The surface this nanobody covers on its target, a TetR family transcriptional regulator from Clostridium, is formed mainly by two helical stretches, where aromatic side chains lie among leucines, asparagines and charged residues. All structures and outcomes described here are computed predictions, not laboratory measurements.

Target sequence: MNKNDKRYIQTEELILKVFYDLVYEKGFDRVTVKDITKDAGISRGAFYIHYEDKYDLLSHCENTALNELKLISYDMNKLENAPSEEDFKYFFTKIICYYRDNYKLAKSLLDENRNSELQEWIKNNLGNNIFNFYCKITGKDKLPISREYLSSYLYYAHLGIISEWFNCGMKEPPEKIAEIITKLSFNGVFNL

Starting nanobody: QVQLQESGGGLVQAGGSLRLSCAASGRTHLLMMMGWFRKAPGKEREFVAAIDTVGGNIYYADSVKGRFAFSRDNAKNTVYLQMNSLKPEDTAVYYCVASDFLPWDVALAEEYQYWGQGTQVTVSS

Structure prediction before any mutation:
């Protein structure tokens, strides 16, 4: 089937919508291809035209999220100077808006127990972005601490804030969550 | 896990041309940067050229600007280095490199996570 065919694209969108709902409802591990085909009203053969299995489908969803996050990271890194506090807040607001707008998938993808390729990329890229910022500000080419410890610290600190926001029903607007992340990153807890 | 395979090296007369290829395989969707370094005997690894995968911006070392042309085939996860007007000073082992993140300095070898095995380019006088 031609991947540019309107019927192919419409079936793919239906599979994705059904998959997001099922993952949100009962978790990825309990989702089956049978569940997806039943809820989407398609044959198993139609599903396999698009994806090899549920893991291939999940990988597609992760790659879509990855592509959006790569664009934001790229734009942040292409500023001529190190990001200002205002620039940092702007780029984090875009990230938090993405998570709000895609919350069914985002909650699954940020699950600490998955240890996915996307989570690994987010962790390493966050650490790398802060390292680049450090180098531009200080003129140095080496941190006084391990890049690995910095990456892990930043990832889990930010994940903690985002997870709490989800658990509380996303009451604050994304700009407020980005502001909290930015203040902690620039000032630490003792200079808020 | 990204694997890089270079090809296209060889012997060429000064003023001649060669085209290097590098095919990436594995988790290539994670890559933010791909490029080329070279190492001549008795010298440190030297940046040659790189491309960022998001914006498509190409970076060249001053020593190769105007003579080398970098290109990428996104569909095949392959990058090419067209080397024209070759000089004896271009003699080196050429390494394909890649990274999951944008380096703070594209010319620093330490910023690249993945390295190919290298291909020899020899430019005779």
């Amino acid at each position: 089937m031609n991947k540019n065919d309107k019927r192919y694209i419409q079936t793919e969108e239906l599979i994705l919508k059904v998959f997001y709902d099922l993952v949100y409802e009962k978790g990825f591990d309990r989702v089956t291809v049978k569940d997806i085909t039943k809820d989407a009203g398609i044959s198993r053969g139609a599903f396999y035209i698009h994806y090899e299995d549920k893991y291939d489908l999940l990988s597609h969803c992760e790659n879509t999220a990855l592509n959006e996050l790569k664009l934001i990271s790229y734009d942040m890194n292409k500023l001529e100077n190190a990001p200002s506090e205002e620039d940092f807040k702007y780029f984090f607001t875009k990230i938090i808006c993405y998570y709000r707008d895609n919350y069914k998938l985002a909650k699954s993808l940020l699950d600490e127990n998955r240890n996915s390729e996307l989570q690994e990329w987010i962790k390493n890229n966050l650490g790398n972005n802060i390292f680049n910022f450090y180098c531009k500000i200080t003129g140095k080419d080496k941190l006084p601490i391990s890049r690995e410890y910095l990456s892990s610290y930043l990832y889990y600190a930010h994940l903690g804030i985002i997870s709490e926001w989800f658990n509380c029903g996303m009451k604050e607007p994304p700009e407020k969550i980005a502001e909290i992340i930015t203040k902690l990153s620039f000032n630490g807890v003792f200079n808020l | 896990q990204v694997q890089l395979q270079e090809s296209g090296g060889g012997l060429v007369q000064a003023g001649g041309s060669l085209r290097l290829s590098c095919a990436a395989s594995g988790r290539t969707h994670l890559l933010m940067m791909m490029g080329w370094f070279r190492k001549a005997p008795g010298k440190e690894r030297e940046f040659v050229a790189a491309i960022d995968t998001v914006g498509g911006n190409i970076y060249y070392a001053d020593s190769v600007k105007g003579r080398f042309a970098f290109s990428r085939d996104n569909a095949k996860n392959t990058v090419y280095l067209q080397m024209n007007s070759l000089k004896p000073e271009d003699t080196a082992v050429y390494y394909c490199v890649a990274s999951d993140f944008l380096p703070w300095d594209v010319a620093l070898a330490e910023e690249y996570q993945y390295w190919g095995q290298g291909t020899q380019v020899t430019v005779s006088s």

Residues are numbered sequentially along each chain, not by an antibody scheme. Each mutant is built on and compared with the best binder so far, called the working design.

The first mutant pairs F101Y and W104Y in CDR3. The binder's Phe101 rests on target Asn125 and Asn128, and its Trp104 covers target Phe131, Asn132, Cys135 and Asp141. Owing to this pair, the predicted complex strengthens, and both mutations enter the working design. Tyr101 still meets target Asn128, and Tyr104 keeps target Phe131 and Cys135. Contacts are lost rather than added, so they do not explain the gain.

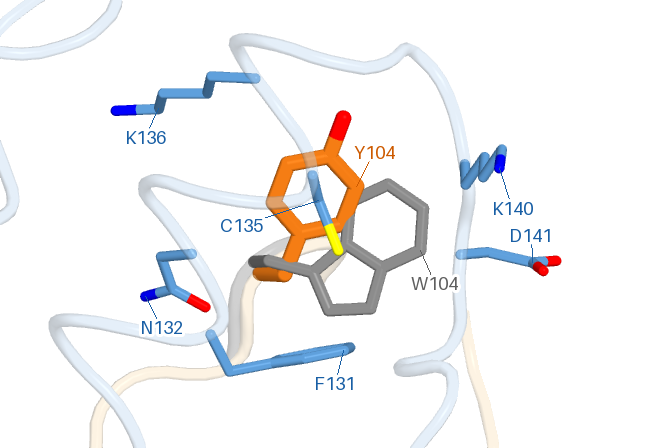
W104Y beside target Phe131, Asn132 and Cys135, with the old side chain gray, the new one orange and target residues blue. Each close-up shows one of several predicted models, with close polar atoms joined by dashes; the description keeps to bonds found in a majority of the models.

G55R replaces a CDR2 glycine that only grazes target Tyr74. Introducing it leaves predicted affinity about the same, and it is not kept. The arginine lies against Tyr74 and forms a salt bridge with target Asp75, but the binder's Met32 and Val54 lose some packing, which may cancel the benefit.

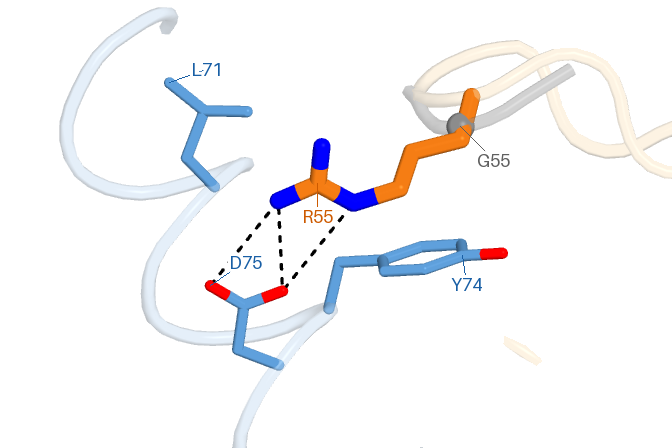
G55R with target Leu71, Tyr74 and Asp75.

L30P alters a CDR1 leucine that nestles against target Leu66 and Trp121 and hydrogen-bonds to the latter through the backbone. In this mutant, predicted binding is greatly diminished, so leucine stays. No reliable bound arrangement emerges. Proline restricts the backbone and may bend the loop away from this hydrophobic patch.

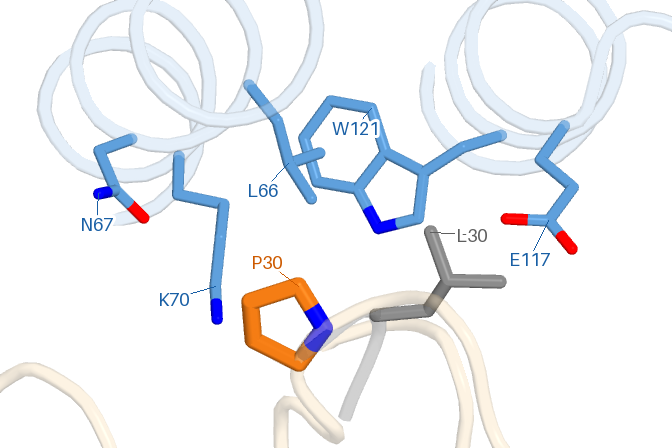
L30P superimposed on the earlier design's pose, near target Leu66, Lys70 and Trp121.

R27F, V54L, G55A and L102V span all three loops. The binder's Arg27 forms a salt bridge with target Glu117, and its Val54, Gly55 and Leu102 gather around target Tyr74. Owing to these mutations, the modelled complex weakens, and the set is dropped. Leu54 and Val102 still lean on Tyr74, but Phe27 finds no lasting partner and CDR1 rearranges its hydrogen bonds. The lost salt bridge is a plausible cause, though it is not tested alone.

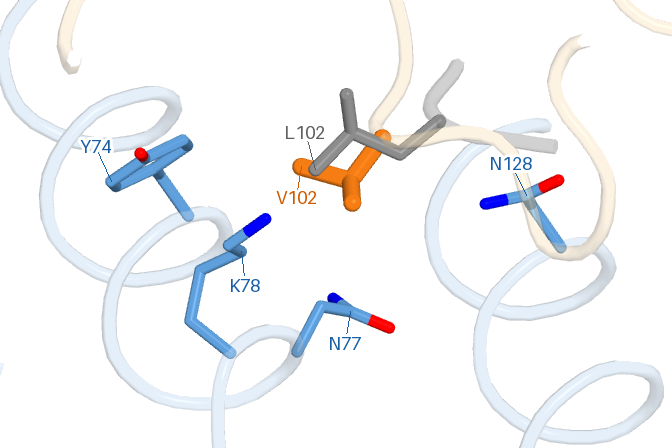
L102V with target Tyr74, Asn77 and Asn128.

L30F puts an aromatic ring in place of the leucine on target Leu66 and Trp121. Introducing it increases predicted affinity, and Phe30 joins the working design. The new residue retains those contacts and also reaches target Glu117 and Leu118. It probably fills the patch more completely, without the backbone constraint of proline.

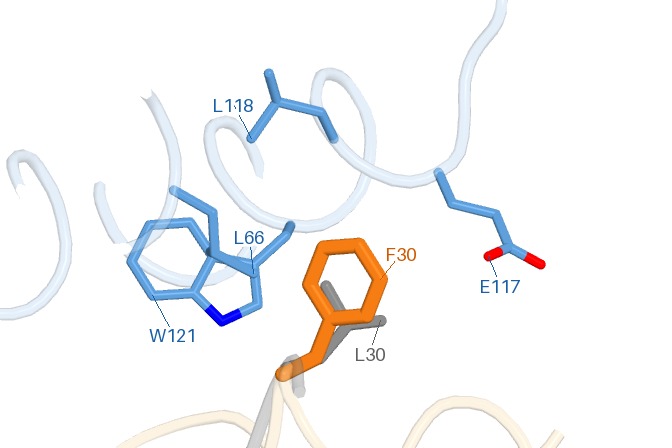
L30F among target Leu66, Glu117, Leu118 and Trp121.

The next mutant combines H29N, V54I, G55R and E111Q. In CDR1, His29 hydrogen-bonds to target Asn63 and touches Leu66. In CDR2, Val54 sits on target Lys70 and Tyr74, with Gly55 alongside, while Glu111 in CDR3 pairs with target Arg147. In this mutant, predicted binding is enhanced, and all four are carried forward.

Asn29 keeps the hydrogen bond, Ile54 keeps the packing, and Arg55 bridges to target Asp75, while Gln111 gives up its salt bridge. The binder's Tyr101 also gains contact with target Trp121 and Asn124. G55R alone was neutral earlier, so the gain presumably comes from the other mutations or from the combination.

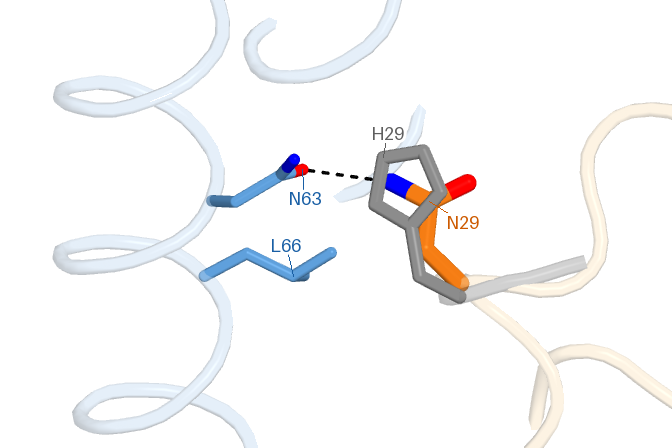
H29N with target Asn63 and Leu66.

I54K, R55K, Y59W and Y104A come together. The binder's Ile54 and Arg55 flank target Tyr74, its Tyr59 hydrogen-bonds to target Lys78, and its Tyr104 now rests on target Asn132, Cys135 and Lys136. Owing to this set, the predicted complex weakens sharply, and none is kept. The binder cannot be placed with confidence, so reasons are speculative: Lys54 could repel target Lys70, and alanine would remove most of the packing at binder position 104.

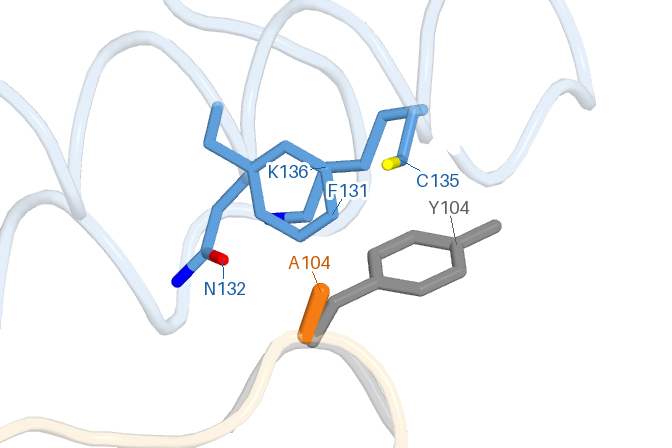
Y104A superimposed on the earlier design's pose, near target Asn132, Cys135 and Lys136.

Y59R, L102V, P103M and Y104R change the same two tyrosines, along with Leu102, which lies on target Tyr74 and Asn77, and Pro103, which brushes target Asn132. Introducing them greatly decreases predicted affinity, and the working design stands. Arg59 loses the bond to target Lys78, Val102 loses a backbone bond to Asn132, and Met103 makes no stable contact. Arg104 turns to the backbone of target Leu79 and Asn81 but sits near target Lys136. Lost hydrogen bonds and charge repulsion may both contribute.

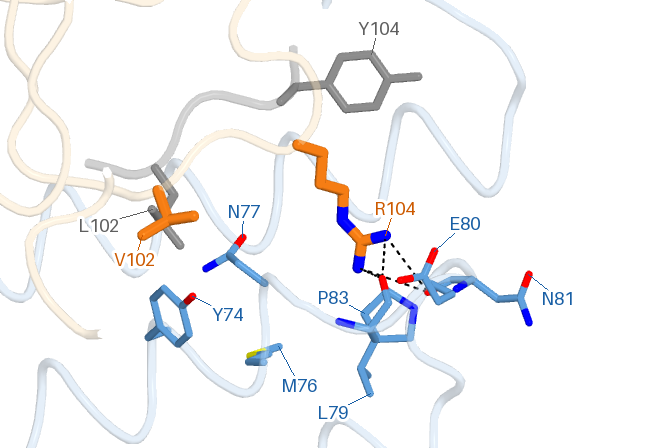
Y104R and L102V with target Tyr74, Asn77, Leu79 and Asn81.

A109P changes a CDR3 alanine with no persistent target contact. In this mutant, predicted binding is preserved, and the working design is unchanged. The proline also stays off the target, which may be why it is tolerated here, unlike at binder position 30.

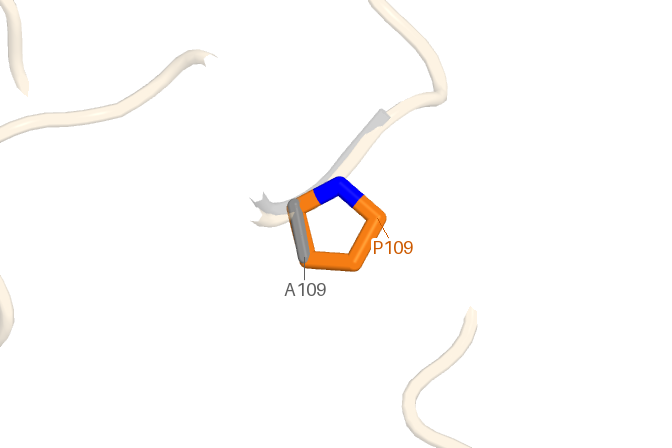
A109P, with no target residue near enough to draw.

E110D shortens the neighboring CDR3 glutamate, which likewise has no regular partner on the target. With this mutation, the modelled complex holds as before, so it is not adopted. Aspartate keeps the charge and adds no contact.

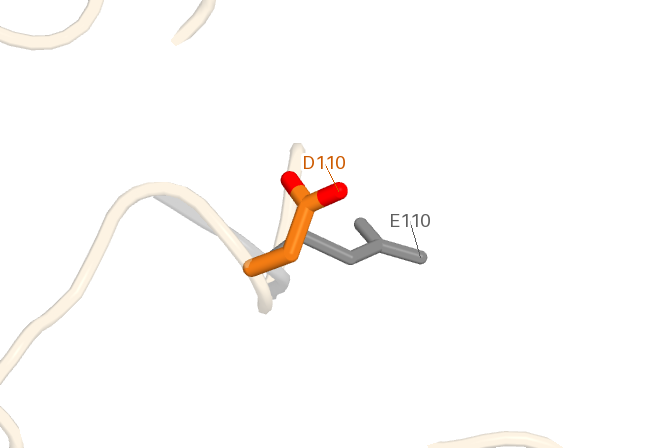
E110D, with no target residue within drawing range.

V106L and A109P alter two CDR3 residues outside the contact surface. Introducing both leaves predicted affinity essentially unchanged, and neither is retained. Neither new residue engages the target, and a new contact between binder Ile54 and target Leu71 brings no evident benefit.

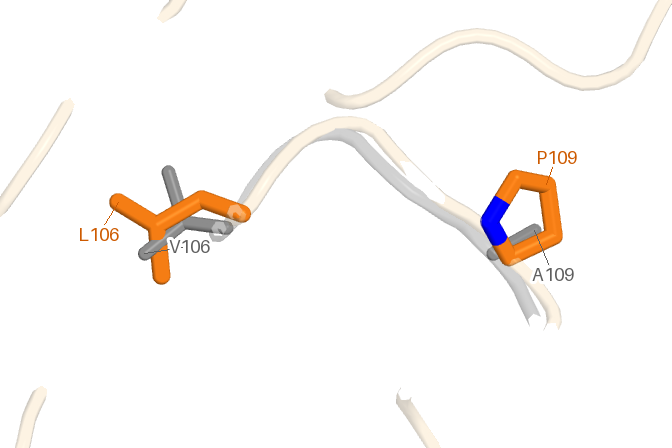
V106L and A109P, with no target residue close enough to show.

G56S in CDR2 accompanies E110D in CDR3, and neither original residue holds on to the target. In this mutant, computed binding is preserved, and the working design stays. The replacements make no lasting contacts either, which fits the outcome.

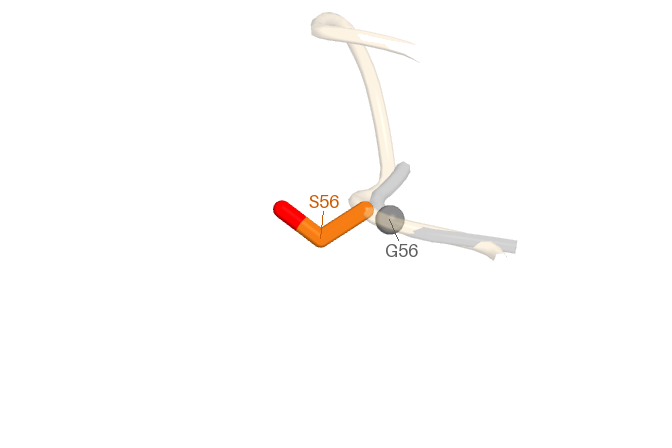
G56S, with no target residue near enough to appear.

N29H, Y59W, D100I and Y101P replace residues that all make hydrogen bonds. Asn29 bonds to target Asn63, Tyr59 to target Lys78, and Asp100, through the backbone, to target Trp121. Tyr101 bonds to target Asn124 while lying along that helix. Owing to these mutations, the predicted complex weakens, and they are discarded.

The binder shifts, with His29 bonding to target Glu117 and Trp59 only skimming target Glu80. Ile100 and Pro101 still touch the helix, but binder Phe30 slips off target Leu66 and Leu118. The new packing apparently fails to repay the lost interactions, although no single mutation can be blamed.

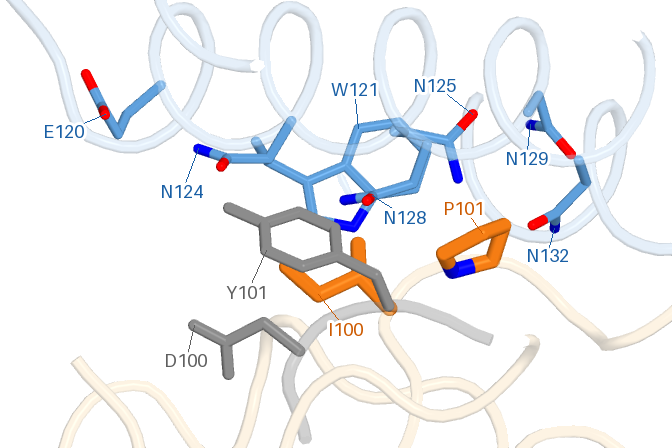
Y101P and D100I with target Trp121, Asn124, Asn125 and Asn128.

Y104R, now alone, replaces the ring resting on target Asn132, Cys135 and Lys136. Introducing it decreases predicted affinity, so tyrosine remains. The arginine still lies against target Phe131, Asn132 and Cys135. A flexible, positive side chain probably suits this patch less well than an aromatic ring, particularly with a target lysine nearby.

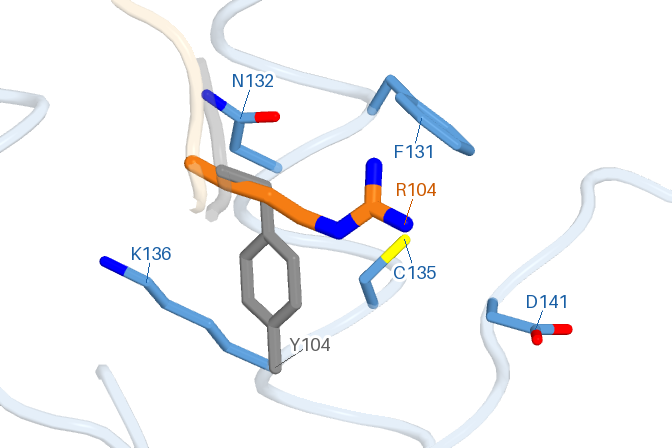
Y104R with target Phe131, Asn132, Cys135 and Lys136.

Y101R and Y104V exchange the two CDR3 tyrosines that line the target from Trp121 to Lys136. In this mutant, predicted binding is severely diminished, and the pair is rejected. Arg101 keeps only target Asn128 and approaches the like charge of target Arg147, while Val104 reaches only target Asn132. Reduced packing and repulsion are likely causes, but their shares cannot be separated.

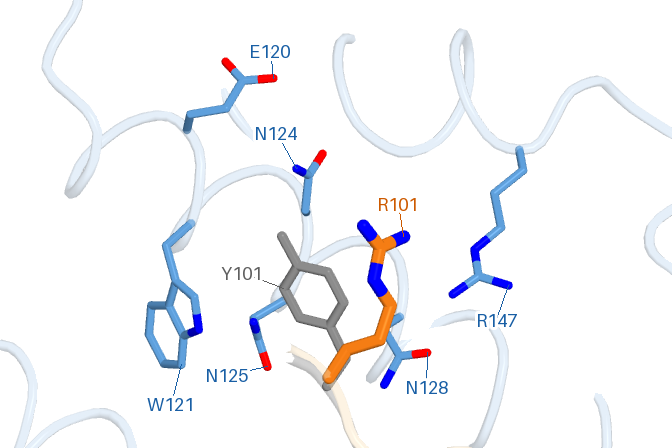
Y101R with target Trp121, Asn124, Asn128 and Arg147.

I58T in CDR2 is paired with A109P in CDR3, both at positions that make no consistent target contact. With these mutations, the predicted complex remains about as strong as before, and they are not kept. The new residues also stay clear of the target, which probably explains the lack of effect.

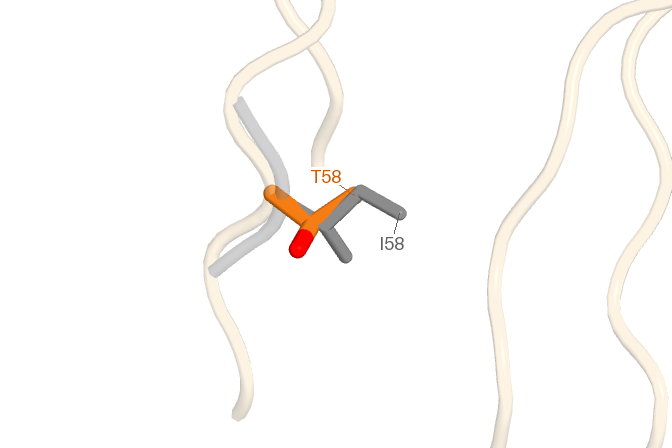
I58T, with no target residue close enough to draw.

The best design overall carries H29N, L30F, V54I, G55R, F101Y, W104Y and E111Q, and is predicted to bind far better than the starting nanobody, with a confidently modelled interface.

Final sequence: QVQLQESGGGLVQAGGSLRLSCAASGRTNFLMMMGWFRKAPGKEREFVAAIDTIRGNIYYADSVKGRFAFSRDNAKNTVYLQMNSLKPEDTAVYYCVASDYLPYDVALAEQYQYWGQGTQVTVSS

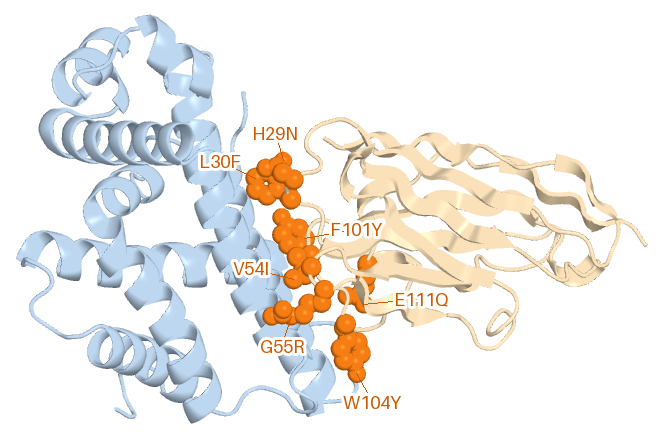
The final complex, with the target pale blue, the binder pale orange and side chains that differ from the start as orange spheres.

Against this target, the predictions favor a binder that engages with all three loops. In CDR1, the clearest preference is for phenylalanine at position 30, against target Leu66, Leu118 and Trp121. Beside it, Arg27 pairs with target Glu117, and Asn29 bonds to target Asn63. In CDR2, the favored design surrounds target Tyr74 with hydrogen bonds from Asp52 and Asn57 and packing from Ile54 and Arg55, while its Tyr59 bonds to target Lys78. The individual worth of these residues is less certain. In CDR3, the predictions favor tyrosines at 101 and 104 along the target helix, with Leu102 linking the two helical stretches.

They disfavor proline at binder position 30 and arginine at 104, as well as combinations that remove Arg27, replace Tyr59 or strip the rings from 101 or 104. The substitutions tried at binder positions 56, 58, 106, 109 and 110, off the contact surface, are tolerated but bring no predicted gain.